# An antibody Fv against a BrnT family toxin: interface review

Target, a bacterial BrnT family toxin: MDRLTGITGFQWDEGNLSKNPGKHGVANSESEDIFFNEPLIVADDMKHSGIERRWFALGKTNAERRLFVVFTIRKDKIRIISSRDMNRKEQNSYEKAEKNSSGIQD

Starting Fv: VH: QVQLQQSGPELVKPGASVKMSCKASGYTFTSSGIGWVKQRTGQGLEWIGEIRPRDGTTYYNEKFKDKATLTADKSSNTAYMQLSSLTSEDSAVYFCARYTPKNRGNAAYWGQGTTVTVSS VL: DIELTQSPASLSASVGETVTITCRASGNIGSLLAWYQQKQGKSPQLLVYKASNLADGVPSRFSGSGSGTQYSLKINSLQPEDFGSYYCQHRGVQPPITFGGGTKLEIK

Co-folded model of the target and the binder:
């Protein structure tokens, strides 16, 4: 199931525009990158889906930086809530997905 | 309805520069990236680069990094490409295109193309 | 950099026939392959992305398939509007985007 069906772009506003560059050293364009590259792992963030449903994603930037991104969907746009580098467990999970998606070995 | 309207044809001399435009309508300009593609007569397509209009971030094909400069003007919803130090090899049709997440960054929307002819 | 090799370079077929064109990548591209149609004098139009997903408005007679280094676009029951040029494209994590050399589909 492709969770990106119907998503035409990103929403940037005062609430998220400078948050991640300042706190985590992740440019907003790096956060956008991961939604265009493979593999992309997306899951519901049920623990933090209070009033507004949240999702998290593991993906790569165009420079192969590996990010963990929390986002919500508003109408047809992705709104980035938080972006940071993957921790070790996340990176291990992501590397397994990379091997599986590039897949044809042996 | 999403539209990308490109500027008209250009006839230019070798060594000059040219700047072409791609005006977007029917969507929020800062919500997605604009790519640029070259096609010489009777030949295939070459990707030049992409600009993210929100913050001006650019990604270039290495082949074009010293030839093309991508910019965007949020107030006019227009992306620009400037080509410098023109030679006959730059004679081509240049397309702009919009990238969206739903097509996984492949271009579903294209401008009509701007023809550049470099006269010798 | 990934190179894409399309075959055949040109193909003649009649309305109603089924045709297949292929795209071979110089390395594994993880199904990150798109197909575009370009009619003469027009801009490209996206047909297929991520190897097998049809873009909006594309007729179901088009289908994409493949994985790893080998990909195909199949056109069932050709219609008059299907004649033109077809390009495969790869979008990789490391720029650039790469296009194949194209396949010209002509009326027999």
């Amino acid at each position: 199931m492709d969770r990106l069906t119907g998503i035409t772009g990103f929403q940037w506003d005062e609430g998220n525009l400078s948050k991640n560059p300042g706190k985590h050293g992740v440019a907003n364009s790096e956060s956008e990158d991961i939604f265009f590259n493979e593999p992309l792992i997306v899951a519901d963030d049920m623990k933090h889906s209070g009033i507004e449903r949240r999702w998290f994603a593991l993906g790569k930037t165009n420079a192969e930086r590996r990010l963990f991104v929390v986002f919500t969907i508003r109408k047809d746009k992705i709104r980035i809530i938080s972006s940071r580098d993957m921790n070790r467990k996340e990176q291990n999970s992501y590397e397994k997905a990379e091997k599986n998606s590039s897949g044809i070995q042996d | 309805q999403v539209q990308l309207q490109q500027s008209g044809p250009e006839l230019v001399k070798p060594g000059a520069s040219v700047k072409m435009s791609c005006k977007a309508s029917g969507y929020t300009f800062t919500s997605s990236g604009i790519g640029w593609v070259k096609q010489r007569t009777g030949q295939g397509l070459e990707w030049i680069g992409e600009i993210r209009p929100r913050d001006g971030t650019t990604y270039y094909n290495e082949k074009f990094k010293d030839k093309a400069t991508l910019t965007a003007d949020k107030s006019s919803n227009t992306a620009y490409m400037q080509l410098s130090s023109l030679t006959s090899e730059d004679s081509a049709v240049y397309f702009c295109a919009r990238y969206t997440p739903k097509n996984r960054g492949n271009a579903a929307y294209w401008g009509q193309g701007t023809t550049v002819t470099v006269s010798s | 950099d990934i190179e894409l090799t399309q075959s055949p370079a040109s193909l003649s077929a009649s309305v109603g026939e089924t045709v297949t064109i292929t795209c071979r990548a110089s390395g594994n591209i993880g199904s990150l392959l798109a197909w575009y149609q370009q009619k003469q004098g027009k801009s490209p139009q996206l047909l297929v992305y991520k190897a097998s997903n049809l873009a909006d408005g594309v007729p179901s007679r088009f289908s994409g398939s493949g994985s790893g280094t080998q990909y195909s676009l199949k056109i069932n029951s050709l219609q008059p509007e299907d004649f033109g040029s077809y390009y495969c494209q790869h979008r990789g994590v490391q720029p650039p985007i790469t296009f194949g050399g194209g396949t010209k589909l002509e009326i027999k």

Residues are numbered sequentially along each chain, not by an antibody scheme. Binder residues are labelled heavy or light, and unlabelled residues belong to the target. Every structure and binding outcome here is computed, and none is measured.

The site includes a target loop running from L4 to W12, a helix bearing S29, E32, D33 and F36, and the following residues N37 and E38. In the starting model, CDR-H3 lies along the loop and reaches E38, while CDR-H2 faces the acidic helix. The light chain covers N37, E38 and the region around N62. Each design is built on the incumbent, the best design so far, and compared with it.

## The acidic helix and the N-terminal loop

If the binder takes on heavy R52V + heavy G105W, its engagement with the target will likely be severely impaired. In the incumbent, heavy R52 forms salt bridges with E32 and D33 and hydrogen-bonds to the S29 backbone, while heavy G105 grazes F36. The variant cannot be placed reliably. Lost charge pairing and crowding by tryptophan are both plausible causes.

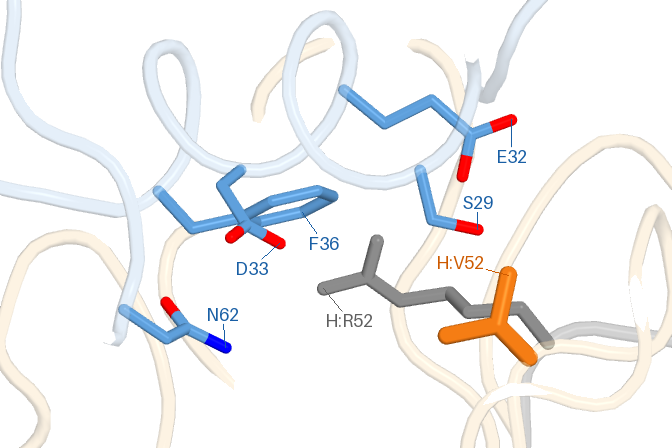
Heavy R52V is overlaid on the incumbent's pose near target S29, E32 and D33, with the old side chain gray, the new one orange and target residues blue. Here and below, any dashes link polar atoms that lie close in one sampled model; some don't hold up in repeat predictions, and the text doesn't count them.

For the heavy T57N + heavy T100H + light L32I variant, engagement likely fades sharply. Beforehand, heavy T57 hydrogen-bonds to S29, heavy T100 rests against T8, and light L32 against E38. The new shapes may fit these places poorly, but with no dependable model of the complex, the cause stays open.

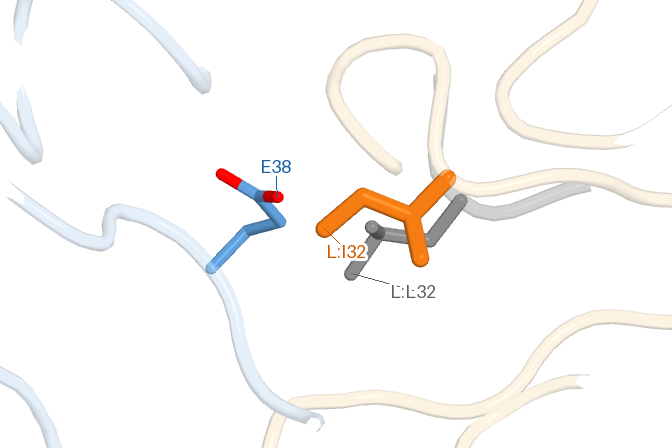
Light L32I is overlaid on the incumbent's pose beside target E38.

Introducing heavy P101A greatly lowers predicted affinity. The proline nestles among I7, T8, G9, F10 and F36, where loop and helix meet. With alanine the Fv adopts a different pose, and this position contacts F36 and N37 instead. The ring probably both fills a largely hydrophobic recess and holds CDR-H3 in shape.

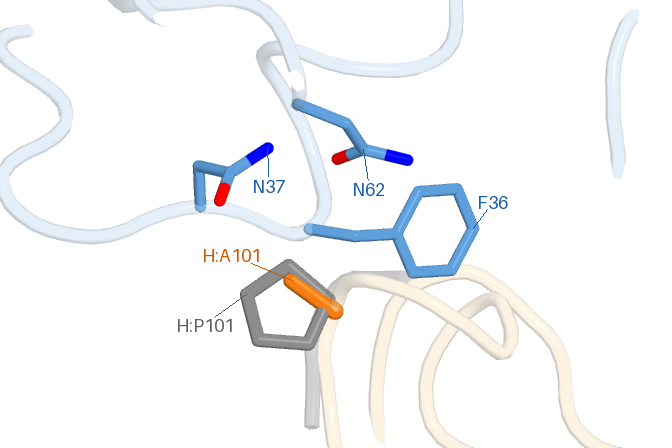
Heavy P101A appears near target F36, N37 and N62, with the old binder overlaid on the new pose.

The next design carries heavy S31F + heavy K102Y + light N28Y, and the predicted outcome is a steep decline. In the incumbent, heavy S31 and heavy K102 pair their backbones with those of F10 and I7 respectively, and light N28 hydrogen-bonds to the S102 backbone. No credible pose emerges. Aromatic bulk may obstruct these close approaches, though no single substitution can be blamed.

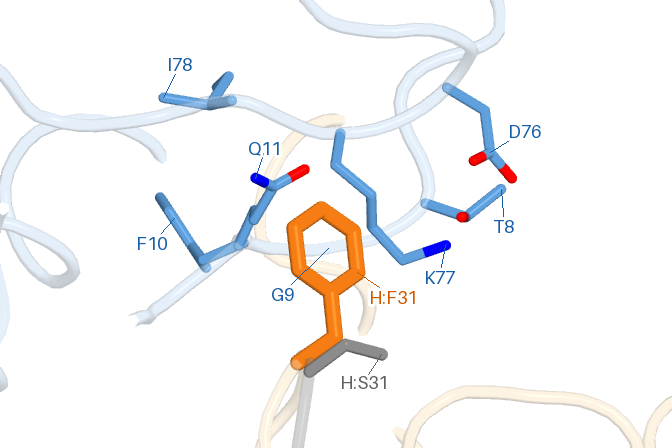
Heavy S31F is overlaid on the incumbent's pose near target F10, Q11 and K77.

## The light framework, CDR-H2 and neighbouring loops

If the binder takes on light Y49R, its engagement will likely be enhanced. Neither tyrosine nor arginine makes a lasting target contact from this framework position. Elsewhere, heavy D55 and heavy T57 lose their hydrogen bonds to S29, and light N28 no longer rests against S102, so the contacts do not explain the gain. This design becomes the incumbent.

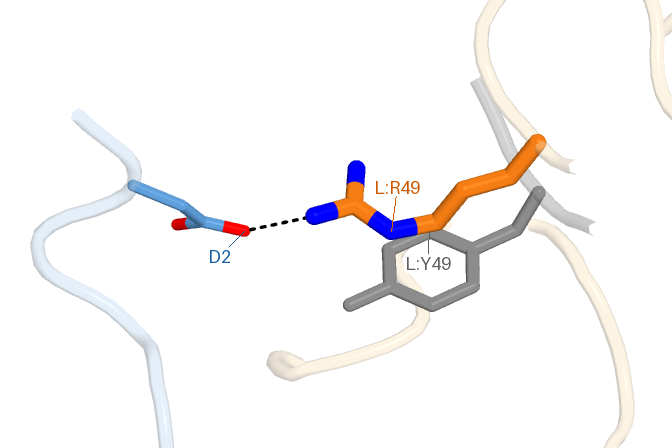
Light Y49R is shown with target D2.

The heavy D55L + light P95F variant's engagement likely intensifies. Where the aspartate only brushes S29, heavy L55 lies against W12, N28, S29 and E32. Light F95 reaches N62 from a position that had no steady contact. Heavy R52 also settles against E32, although some packing at G6 and K60 is lost. Either substitution could contribute, and both are carried forward.

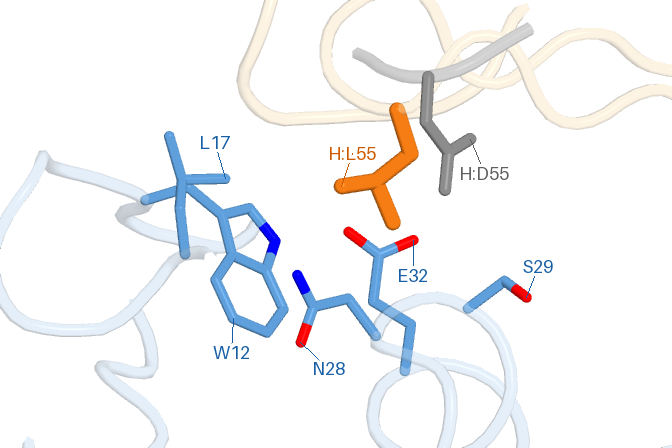
Heavy D55L is shown among target W12, N28, S29 and E32.

Introducing heavy R52H + heavy R98N lowers expected affinity drastically. The design gives up the arginine that pairs with E32 and D33, along with the one that hydrogen-bonds to the T8 backbone, and its placement is uncertain. Both replacements are shorter and largely uncharged, so they probably cannot sustain those bonds.

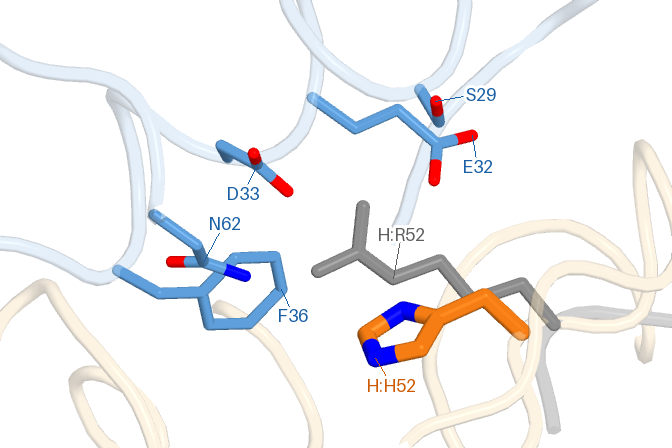
Heavy R52H is overlaid on the incumbent's pose near target S29, E32 and D33.

With heavy S31R + heavy L55R + heavy P101I, the computed outcome is a large decline. The substitutions affect the backbone pairing with F10, the leucine's contact with W12 and the helix, and the proline's seat by I7 and F36. No reliable pose results. Given the alanine result, losing the proline is a reasonable suspect, but the arginines may also contribute.

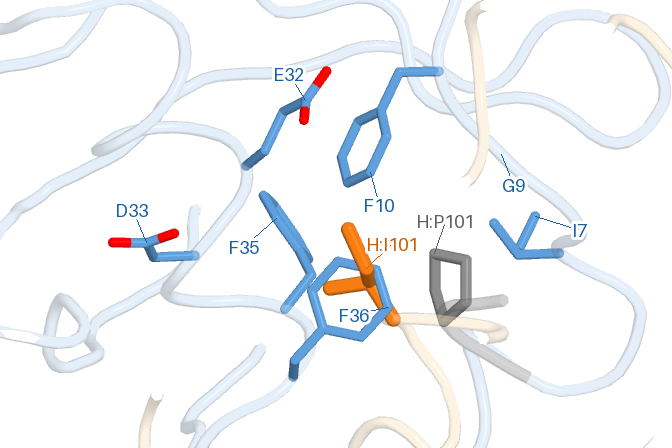
Heavy P101I is overlaid on the incumbent's pose among target I7, F10 and F36.

If the binder takes on heavy T28I + light L32F + light R91L, engagement will likely be badly impaired. In the incumbent, heavy T28 skims K77, light L32 leans on E38, and light R91 lightly meets F36, N37 and N62. The variant has no trustworthy placement. More hydrophobic bulk and less positive charge may suit the polar patch around E38 poorly.

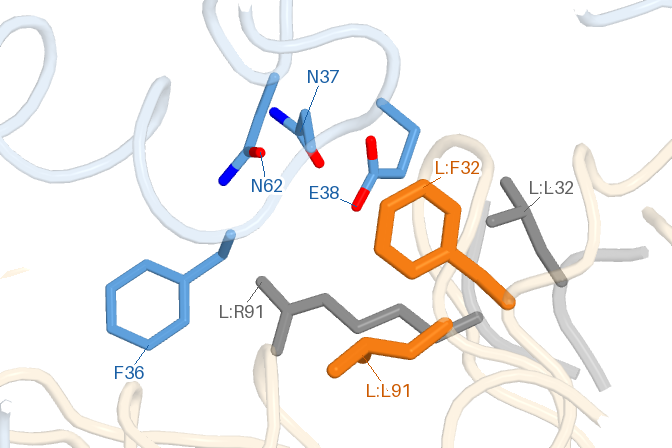
Light L32F + light R91L is overlaid on the incumbent's pose near target F36, N37, E38 and N62.

The heavy L55D variant's engagement likely fades markedly. Restoring aspartate reduces the contacts with W12, N28, S29 and E32 to a faint touch on S29. Heavy R52 also loses its packing against E32, although light V93 regains K60. Because light F95 stays, this design isolates position 55. Aspartate probably suffers from its negative charge near E32, and perhaps from burying less surface.

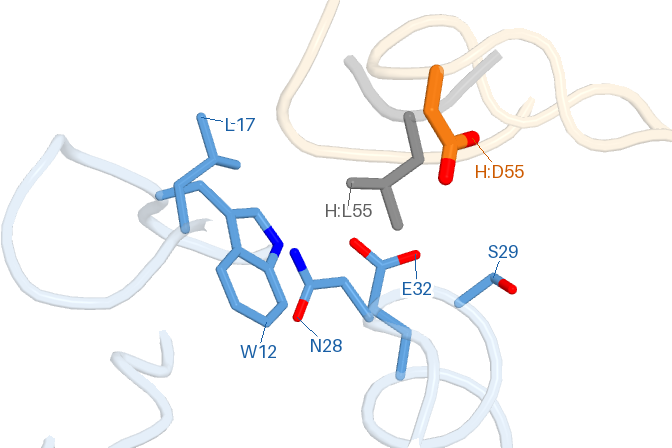
Heavy L55D is shown among target W12, N28, S29 and E32.

Introducing heavy R52H alone sharply lowers predicted affinity. Even with heavy R98 intact, the Fv finds no convincing pose. Histidine, like the valine tried earlier, lacks arginine's reach and dependable charge, which suggests that the salt bridges to E32 and D33 anchor the interface.

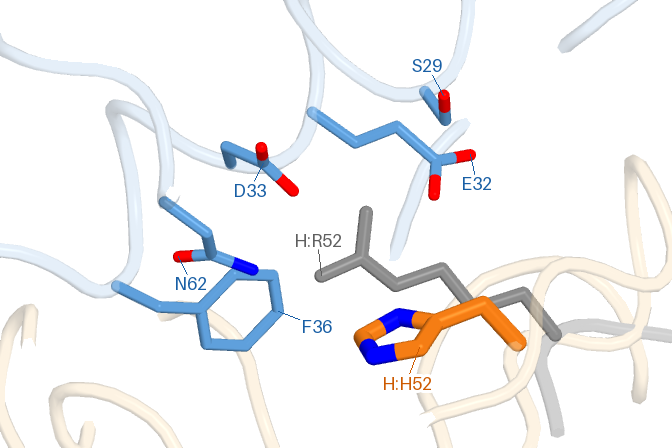
Heavy R52H is overlaid on the incumbent's pose facing target E32, D33 and F36.

## CDR-H3 and the light-chain loops

The binder next receives heavy L55S + heavy K102E + light L32M, and the predicted outcome is an improvement. Heavy E102 keeps the backbone pairing with I7, adds a hydrogen bond to the G6 backbone, and lies along T5, G6 and I7. Light M32 meets E38 as leucine did. Heavy S55 only grazes S29 and heavy R52 packs less against E32, but heavy T57 recovers its hydrogen bond to S29.

The closer fit to the loop may drive the gain, though no design isolates it. Serine's acceptability here suggests that aspartate's drawback at heavy 55 is more its charge than its size. All three substitutions enter the incumbent.

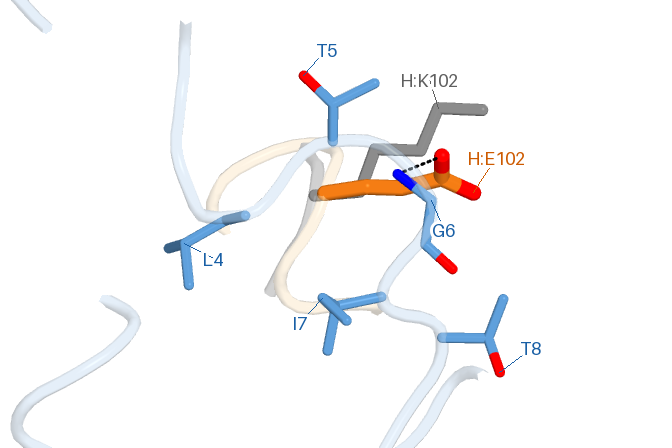
Heavy K102E is shown along target L4, T5, G6, I7 and T8.

If the binder takes on heavy S31D + heavy R104Q + light S31Q, engagement will likely be preserved at about the same level. Heavy D31 retains the F10 backbone bond and adds a salt bridge to K77. Heavy Q104 merely brushes F36, giving up arginine's contact with L4, hydrogen bonds to the F35 and N37 backbones, and salt bridge to E38. Light 31 has no steady contact either way. Gain and loss may offset each other, and the incumbent stays.

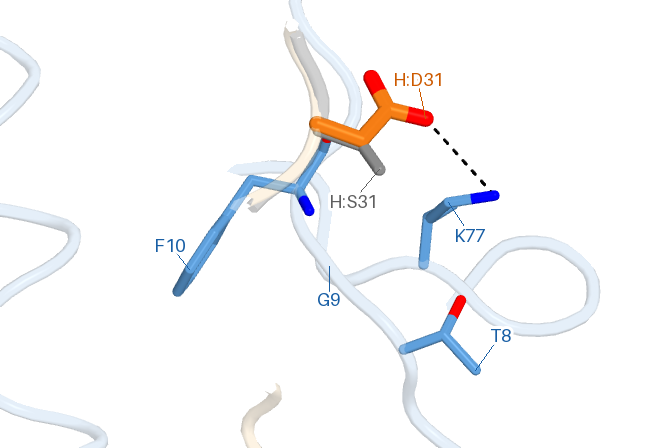
Heavy S31D is shown with target T8, G9, F10 and K77.

For light N28Y + light R91F + light G92Q, engagement likely falls steeply. In the incumbent, light R91 rests on F36, light G92 pairs its backbone with that of E38, and light N28 just reaches S102. The variant docks differently, with light Y28 skimming W12, light Q92 against T8, and light F91 without a steady partner. The altered CDR-L3 may no longer fit closely against E38.

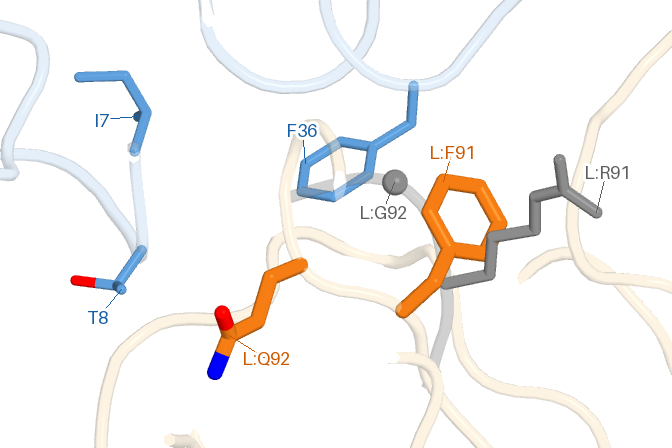
Light G92Q + light R91F appears near target I7, T8 and F36, with the old binder overlaid on the new pose.

Introducing heavy G105A lowers modelled affinity. Alanine, like glycine, makes only glancing contact with F36, but CDR-L3 rearranges its contacts. Light R91 trades F36 for hydrogen bonds to N37 and N62, light G92 loses its backbone bond to E38, and light V93 exchanges its bond to K60 for contact with E64. Even a methyl group here seems to disturb how the loops sit together.

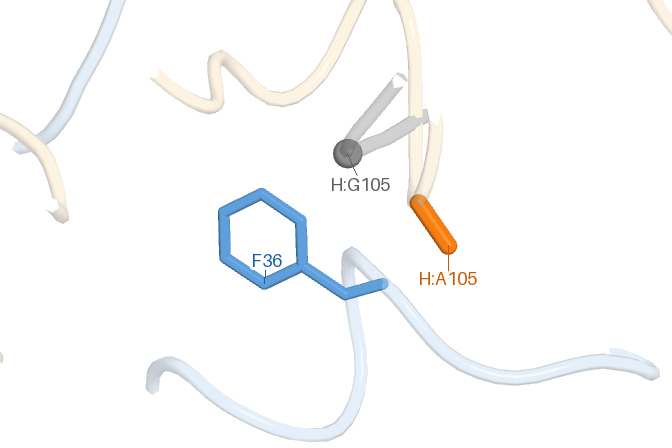
Heavy G105A is shown beside target F36.

Another design makes heavy R54K + heavy R98G + light M32L, and the expected outcome is a large decline. Heavy K54 still lies against W12 and light L32 against E38, while heavy R52 gains contact with F36. Glycine at heavy 98 forfeits the hydrogen bond to the T8 backbone and may loosen the base of CDR-H3. That makes it the likeliest cause, though it is not tested alone.

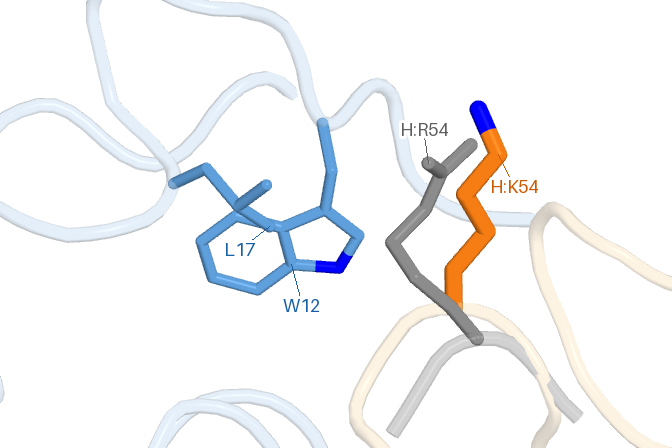
Heavy R54K is shown with target W12 and L17.

If the binder takes on heavy R104V + light M32Y + light K50R, engagement will likely be greatly impaired. Heavy R104 and light M32 both meet E38 in the incumbent, while light K50 hardly reaches D106. The variant cannot be positioned with confidence. Valine lacks the polar reach of arginine or glutamine, and tyrosine may crowd E38, but the effects cannot be separated.

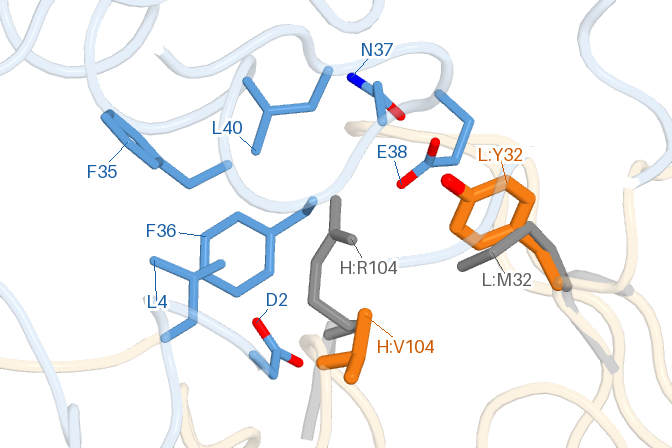
Heavy R104V + light M32Y is overlaid on the incumbent's pose near target L4, F35, N37 and E38.

## The whole interface

The best design carries heavy D55S + heavy K102E + light L32M + light Y49R + light P95F. It is predicted to bind far better than the starting Fv, and its interface is modelled with confidence.

Its sequence: VH: QVQLQQSGPELVKPGASVKMSCKASGYTFTSSGIGWVKQRTGQGLEWIGEIRPRSGTTYYNEKFKDKATLTADKSSNTAYMQLSSLTSEDSAVYFCARYTPENRGNAAYWGQGTTVTVSS VL: DIELTQSPASLSASVGETVTITCRASGNIGSMLAWYQQKQGKSPQLLVRKASNLADGVPSRFSGSGSGTQYSLKINSLQPEDFGSYYCQHRGVQFPITFGGGTKLEIK

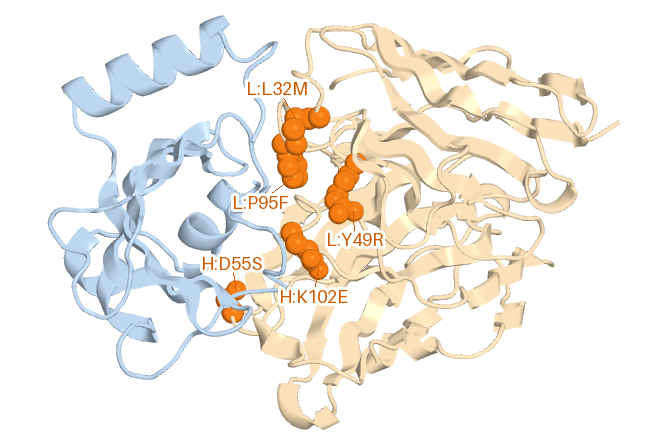
The final complex is shown with the target pale blue, the binder pale orange and side chains that differ from the start as orange spheres.

The predictions most clearly favor arginine at heavy 52, pairing with E32 and D33, and proline at heavy 101, seated between the target's loop and F36. Single substitutions also favor glycine over alanine at heavy 105 and, for reasons the contacts do not reveal, arginine at light 49. At heavy 55 they favor leucine over aspartate, and serine serves in combination, pointing to a neutral side chain beside the acidic helix.

On the weaker evidence of combined substitutions, the predictions favor arginine at heavy 98 and glutamate at heavy 102 to bond with the loop's backbone, and a small polar residue at heavy 31 beside F10. On the light chain they favor methionine or leucine at 32, arginine and glycine at 91 and 92, and phenylalanine at 95. Heavy 104 appears to suit a long polar side chain.

The changes to avoid are replacing heavy R52 or heavy P101, returning aspartate to heavy 55, and enlarging heavy G105. Aromatic residues at heavy 31, heavy 102, light 32 or light 91 also deserve caution, since each appears only in combinations predicted to bind far worse.